Biochemist: The target is S-adenosylmethionine decarboxylase proenzyme from Rhodothalassium salexigens.

Target sequence: MRYSKTEQLAVAGDTVTVLDAKTTASPEPVDPNAPRLDATSPGGDFIVEGGLAYAGHHLIADFFGAEKLNDIDAIEAAMRDAAEAAGATLLGVKLHHFSPYEGVTGIALLAESHISIHTWPERGFAALDVFMCGGTEPMRAIEVLRERLKPAHVTLAEHKRGVTT

Starting nanobody: QVQLVETGGGLVQAGGSLRLSCVASGGISSDYIIGWFRQAPGKERDFVAGIALFNGTTYYQDSVKGRFTISRDNAKNTVYLQMNSLKPEDTAVYYCKADLRRGFSRKAVEEVWGRGTLVTVSS

Backbone model:
Amino acid sequence: MRYSKTEQLAVAGDTVTVLDAKTTASPEPVDPNAPRLDATSPGGDFIVEGGLAYAGHHLIADFFGAEKLNDIDAIEAAMRDAAEAAGATLLGVKLHHFSPYEGVTGIALLAESHISIHTWPERGFAALDVFMCGGTEPMRAIEVLRERLKPAHVTLAEHKRGVTT
Amino acid sequence: QVQLVETGGGLVQAGGSLRLSCVASGGISSDYIIGWFRQAPGKERDFVAGIALFNGTTYYQDSVKGRFTISRDNAKNTVYLQMNSLKPEDTAVYYCKADLRRGFSRKAVEEVWGRGTLVTVSS
């Protein structure tokens, strides 16, 4: 996977967190230099943290050893429930199944932005991203998707979008 | 070059069982998905079951779930289709297919079909 260039373009506050199948809670960020998430959003779309203002969180999650990656109905249900758990306003879900066994690609369109997924059932791999503006809990979406697709391992990167000074 | 040979077809009465074998030769690897497809007279070729050699994940058409089981024997480079509770509607020529997938590309690099084996399920 050609991921290194995207990581080099990541904004301040990026973290990578690894979750296994037995973990029921998100661990603390592993980057000791990352800003802490003490977010408040008084009356606006911005999240204010450590002297930074930003429009939202973009969570990039890689699921390894996952299940149900060719099951478009299970994936749709999981995405709808993930949006609800995050407190997002679901506008619609569009999924495409690469029949008969080549996986699923799609997006849950939200008022707050999106959840997207791409699966490779033959590798047990799913590439997900959750972008949500303030007033939501995007980590809750990842937790629901993890519960439903049951990956053996998850890597998670966080990106602040729209950072201003 | 991968080559596929199907065996195990034949005539069976409704409710009976058959096991099809697909023997692969010529450089099969874990990057392959092996599938069974079938074509009834006057119909298009339909997916039946598949197995990803990388992780052993199996796939089934809804109409065969619970009746058919796909499995593999890596030492023999063979993929099996166990067909139980056969119905007249299962009558078809059954084809084995090997799809080479490199990395995370959805586009097959190589696609190989066997010649097929006839399964006839009598009433």

Structural biologist: All the structures and binding outcomes we discuss are computed predictions, with no assay behind them.

Biochemist: Numbering sequentially along each chain, the first round makes D99N and F104L in the binder. In CDR3, D99 hydrogen-bonds to target Y101 near the like-charged E102, while F104 lies against target W120, R123 and F125. Is predicted binding up, down or flat?

Structural biologist: Down, with no reliable pose. Leucine may cover that largely aromatic patch less well, but either change could be responsible.

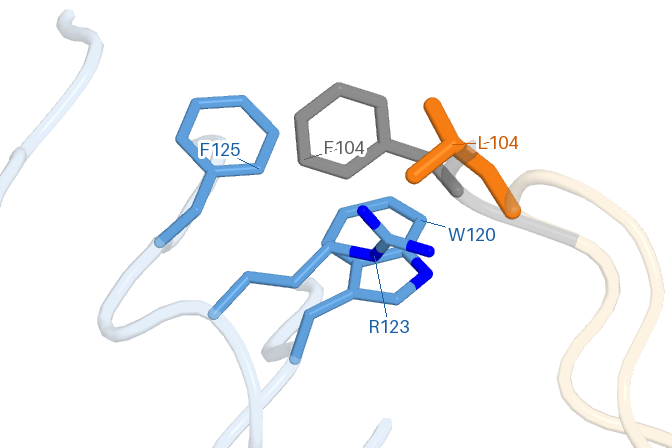
F104L beside target W120, R123 and F125, with the old side chain gray, the new one orange and target residues blue. Throughout, dashed lines are the polar contacts of just the one model drawn; the text follows the consensus of the predictions, so the two can differ.

Biochemist: Next come F104N and F54Y, where CDR2's F54 rests on target R123. Does the pair improve complementarity?

Structural biologist: No, predicted binding worsens sharply, and the pose is uncertain. A small polar asparagine seems poorly suited to target W120 and F125, though its effect isn't isolated.

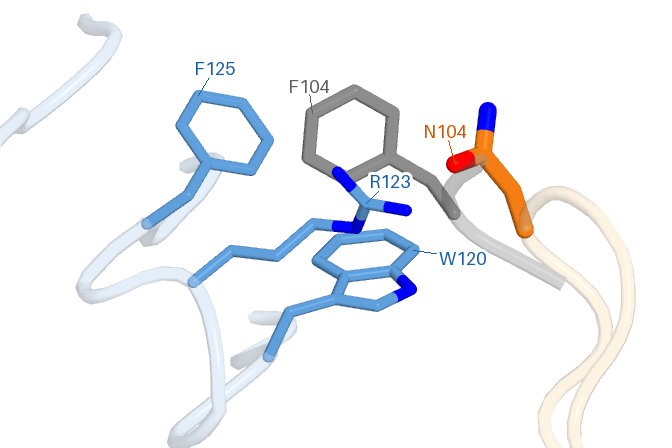
F104N with target W120, R123 and F125.

Biochemist: N55 in CDR2 hydrogen-bonds to the backbone of target P121 and E122. Does N55Y retain, exceed or fall short of baseline binding?

Structural biologist: It falls short in the prediction. No dependable pose emerges, but tyrosine probably cannot reproduce the compact amide's bonds.

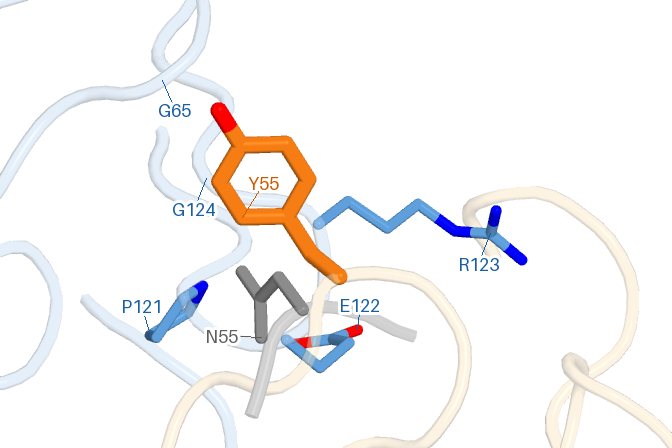
N55Y with target G65 and P121 through G124.

Biochemist: In your opinion, does N55Y together with F54E, replacing the ring on target R123, push affinity up or down?

Structural biologist: Down, as modelled, with no trustworthy pose. Glutamate could in principle pair with that arginine, but it doesn't rescue N55Y.

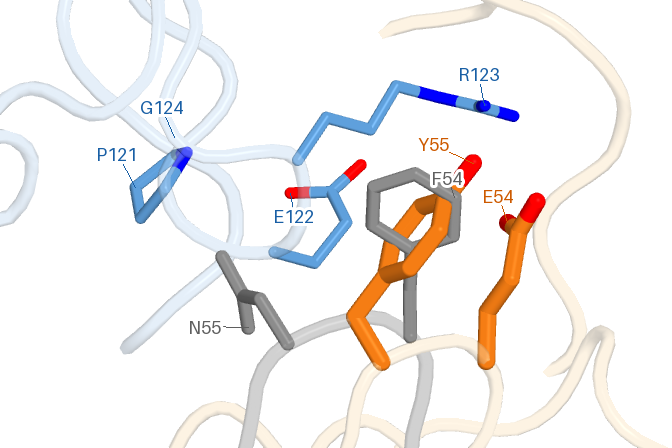
N55Y and F54E with target P121 through G124.

Biochemist: F54I alone swaps that ring for a branched side chain. Up, down or flat?

Structural biologist: Predicted binding is down, and the placement is unclear. A flat ring may suit the guanidinium of target R123 better than hydrophobic bulk alone.

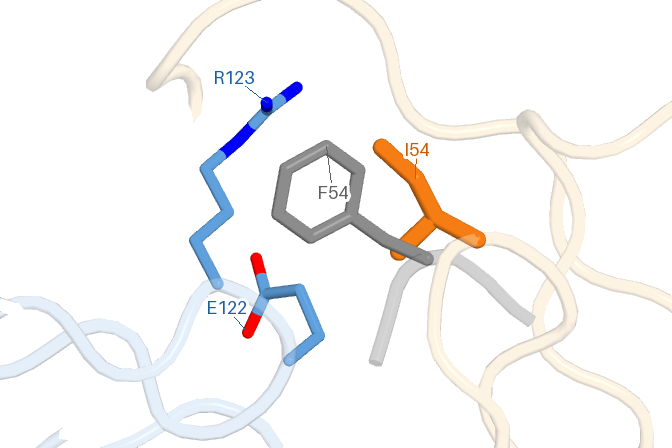
F54I with target E122 and R123.

Biochemist: F54P and F104S replace both rings that touch target R123. Is the fit improved?

Structural biologist: No, computed binding is much worse, without a reliable pose. Lost aromatic packing is a plausible cause, and proline may also distort CDR2.

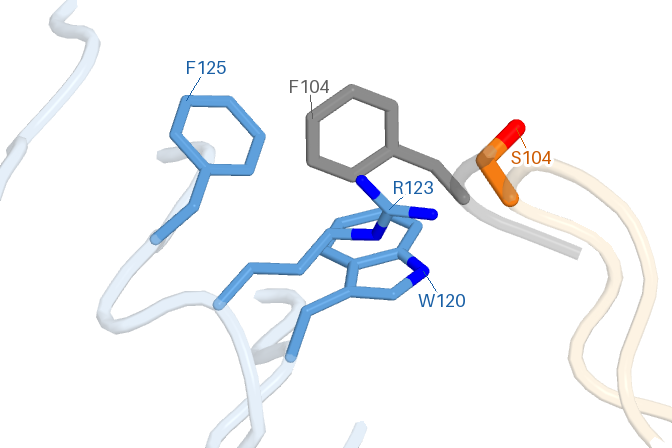
F104S with target W120, R123 and F125.

Biochemist: CDR1's D31 forms a salt bridge with target R123. CDR3's R106 lies against target F98 and W120 and bonds to the backbone of E102 and T119. How does D31Q with R106V compare with the baseline?

Structural biologist: It falls far short in predicted binding, and no clear pose emerges. Glutamine lacks the charge, and valine lacks arginine's reach and hydrogen-bond donors, so either loss could matter.

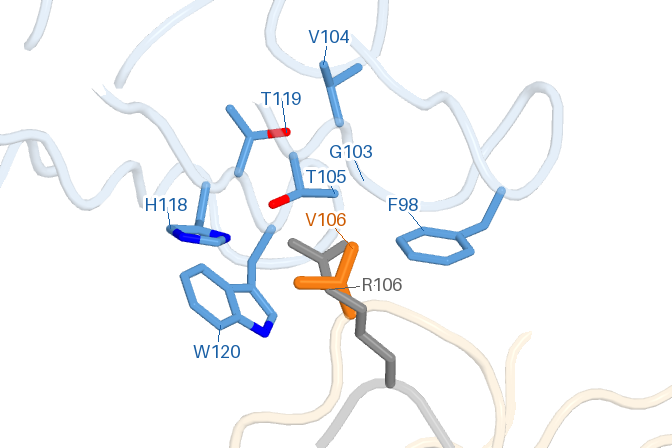
R106V with target residues including F98, T119 and W120.

Biochemist: CDR2's T57 only grazes target P121. CDR3's R101 forms a salt bridge with target E102 and a backbone hydrogen bond to R123. Which way do T57M and R101F push affinity?

Structural biologist: Up, by a large predicted margin, and both enter the baseline. M57 reaches target N70 and P121, and binder F101 meets target Y101. Binder Y59 trades packing against N70 and P121 for E102, while binder R106 loses its bond to E102's backbone. Added nonpolar contact may outweigh the lost salt bridge, but this round can't divide the credit.

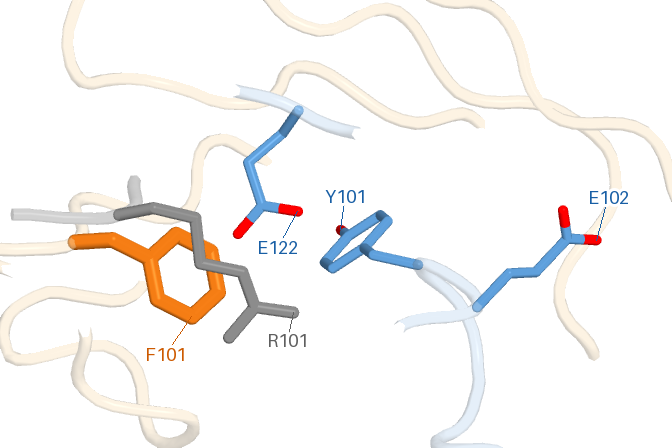
Binder R101F with target Y101, E102 and E122.

Biochemist: On that baseline, F54Y alone adds a hydroxyl to the ring on target R123. Up, down or flat?

Structural biologist: Essentially flat, by prediction. Tyrosine keeps the contact, consistent with the ring being what counts. That points toward F104N as the problem in their earlier pairing, although the baseline differs.

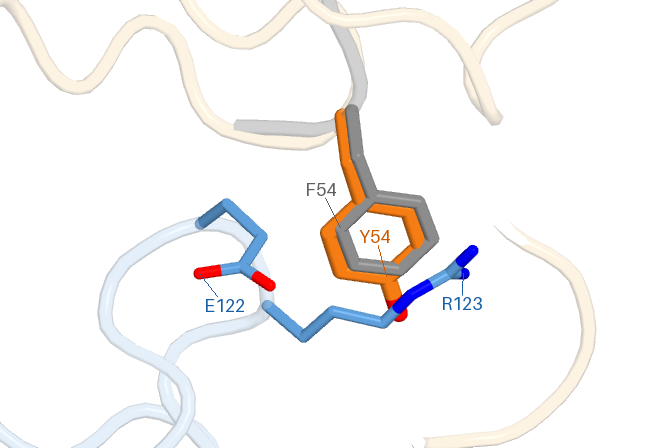
F54Y with target E122 and R123.

Biochemist: A52 in CDR2 sits against target E122. Does A52K improve complementarity?

Structural biologist: No, modelled binding worsens greatly, with no convincing pose. Despite the opposite charges, there is probably too little room for lysine.

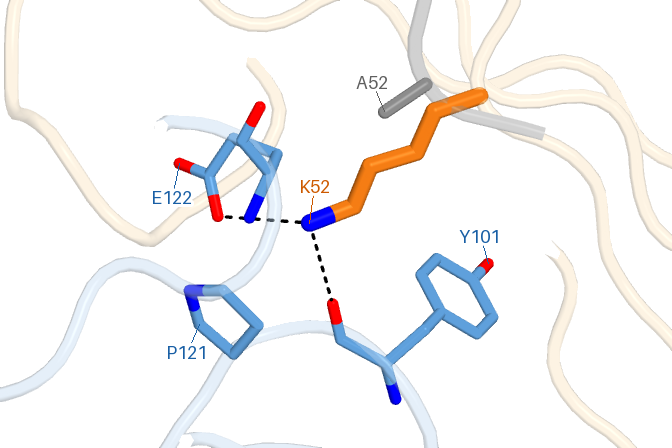
A52K with target Y101, P121 and E122.

Biochemist: F101R returns arginine in place of the ring touching target Y101, keeping binder M57. Does it retain, exceed or fall short of baseline binding?

Structural biologist: It falls far short, as computed. The salt bridge to target E102 and the bond to R123 return, but M57 loses its packing, and binder D99 again sits near E102's like charge. So phenylalanine matters here, perhaps partly by seating the binder so that M57 can reach the target.

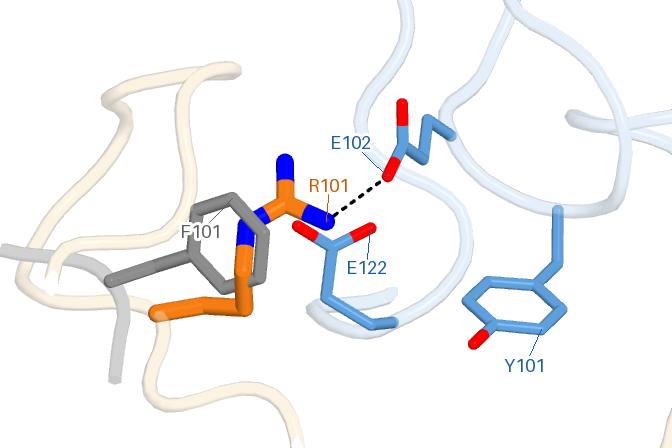
Binder F101R with target Y101, E102 and E122.

Biochemist: CDR1's I33 touches target E122 and, like binder F101, target Y101. What is your view of I33Y with F101I?

Structural biologist: Expected affinity goes far down, and the pose is unreliable. Tyrosine might crowd the site while isoleucine gives up ring-to-ring contact, but the effects can't be separated.

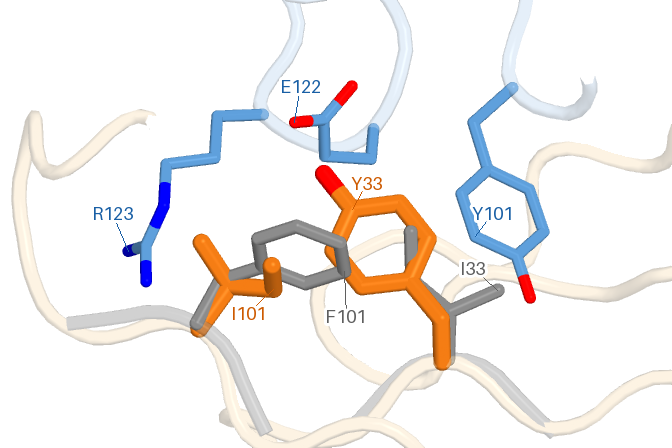
I33Y and F101I, laid onto the baseline pose, with target Y101, E122 and R123.

Biochemist: Y59 in CDR2 contacts target Y101 and E102 and hydrogen-bonds to the backbone of E122. Does Y59F improve the fit?

Structural biologist: Yes, predicted binding improves, and F59 joins the baseline. The hydrogen bond goes, but the ring keeps its other contacts and now also presses against target P121 and E122. Without the hydroxyl, it may settle more snugly.

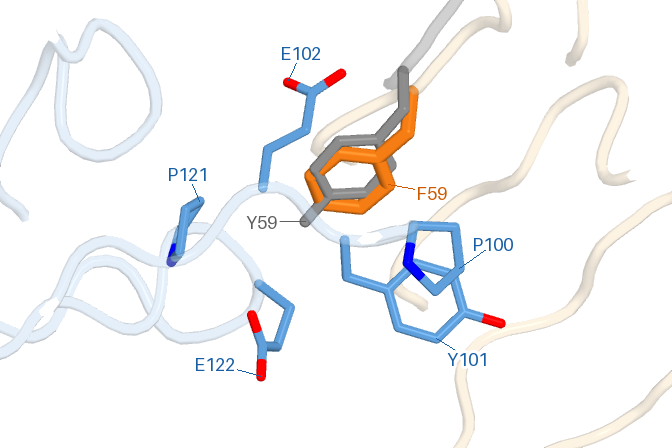
Y59F with target P100, Y101, E102, P121 and E122.

Biochemist: N55D and D99P alter the binder residues that bond to the target's P121 and E122 backbone and to its Y101, respectively. Is baseline binding retained, exceeded or missed?

Structural biologist: Missed by a wide predicted margin, with no secure pose. Aspartate loses the amide donor and brings negative charge near target E122, while proline cannot make D99's bond and may bend CDR3. Either might explain it.

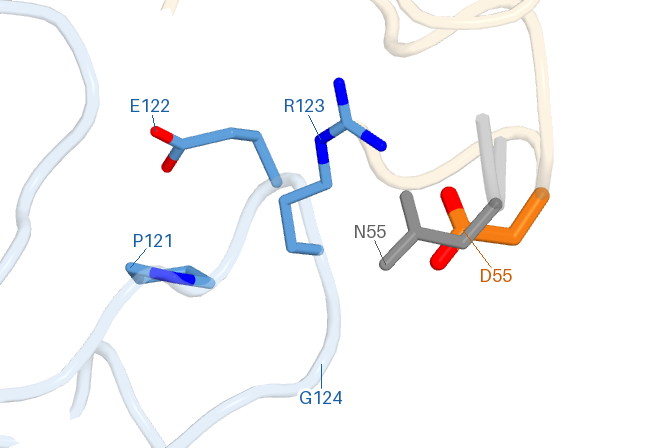
N55D, laid onto the baseline pose, with target P121 through G124.

Biochemist: A52Y puts a ring where the binder's alanine meets target E122. Would you say affinity rises or falls?

Structural biologist: It falls steeply in the model, leaving the pose uncertain. Since lysine fares badly too, size is the likely shared problem.

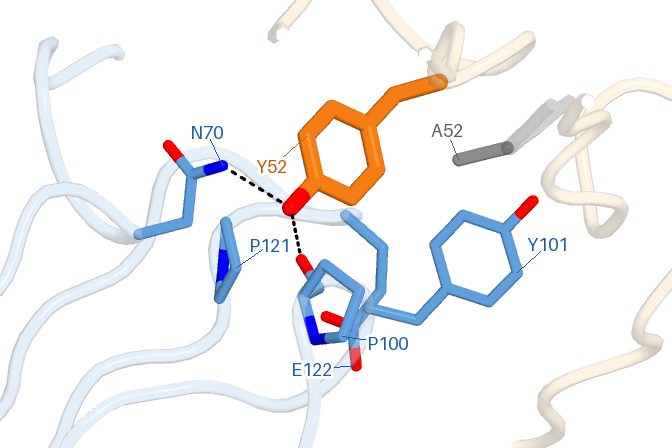
A52Y with target N70, P100, Y101, P121 and E122.

Biochemist: A52R changes that same alanine, and F59N replaces the ring against target Y101, E102, P121 and E122. Up, down or flat?

Structural biologist: Predicted binding is far down, without a dependable pose. Crowding at 52 would fit the other substitutions there, and losing the ring at 59 may contribute.

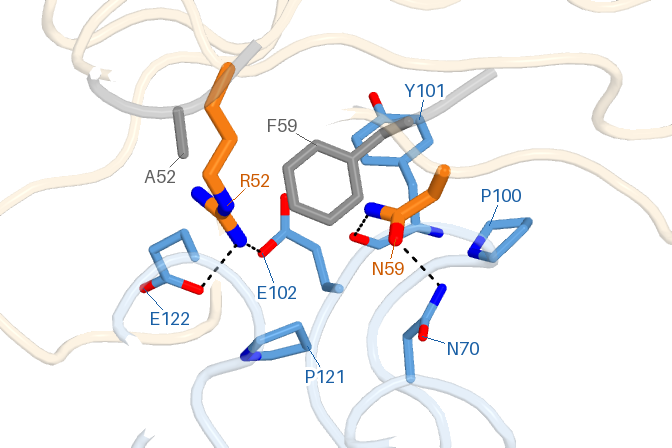
F59N and A52R with target N70, P100, Y101, E102, P121 and E122.

Biochemist: Which design comes out best overall?

Structural biologist: The one carrying T57M, Y59F and R101F. It is predicted to bind far better than the start, and its interface is modelled with confidence.

Final sequence: QVQLVETGGGLVQAGGSLRLSCVASGGISSDYIIGWFRQAPGKERDFVAGIALFNGMTFYQDSVKGRFTISRDNAKNTVYLQMNSLKPEDTAVYYCKADLFRGFSRKAVEEVWGRGTLVTVSS

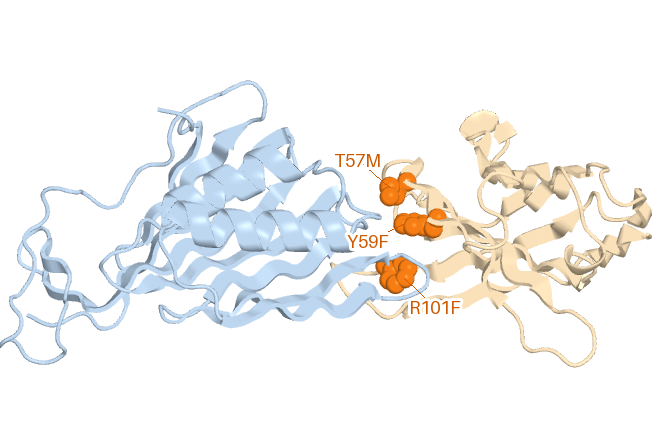
The whole final complex, with the target pale blue, the binder pale orange and side chains that differ from the start as orange spheres.

Biochemist: So what does this target want from a binder?

Structural biologist: The predictions favor nonpolar packing around the target loops bearing Y101 and P121. That means phenylalanine at binder positions 59 and 101, accompanied by M57, whose separate contribution is unknown. Binder I33 and framework F47 also touch target Y101. Against target R123, position 54 does best with an aromatic ring, either phenylalanine or tyrosine.

They also favor keeping the binder's N55 amide for its bonds to the target backbone. Binder F104 and R106 against target W120, D31 paired with target R123, and D99 bonded to target Y101 all look worth keeping, though that evidence comes only from paired changes.

The predictions argue against bulk at 52, tyrosine at 55 and non-aromatic replacements for the interface rings. Nor do they reward simply matching a nearby target charge: lysine at 52 and arginine at 101 both do much worse than the nonpolar residues they replace.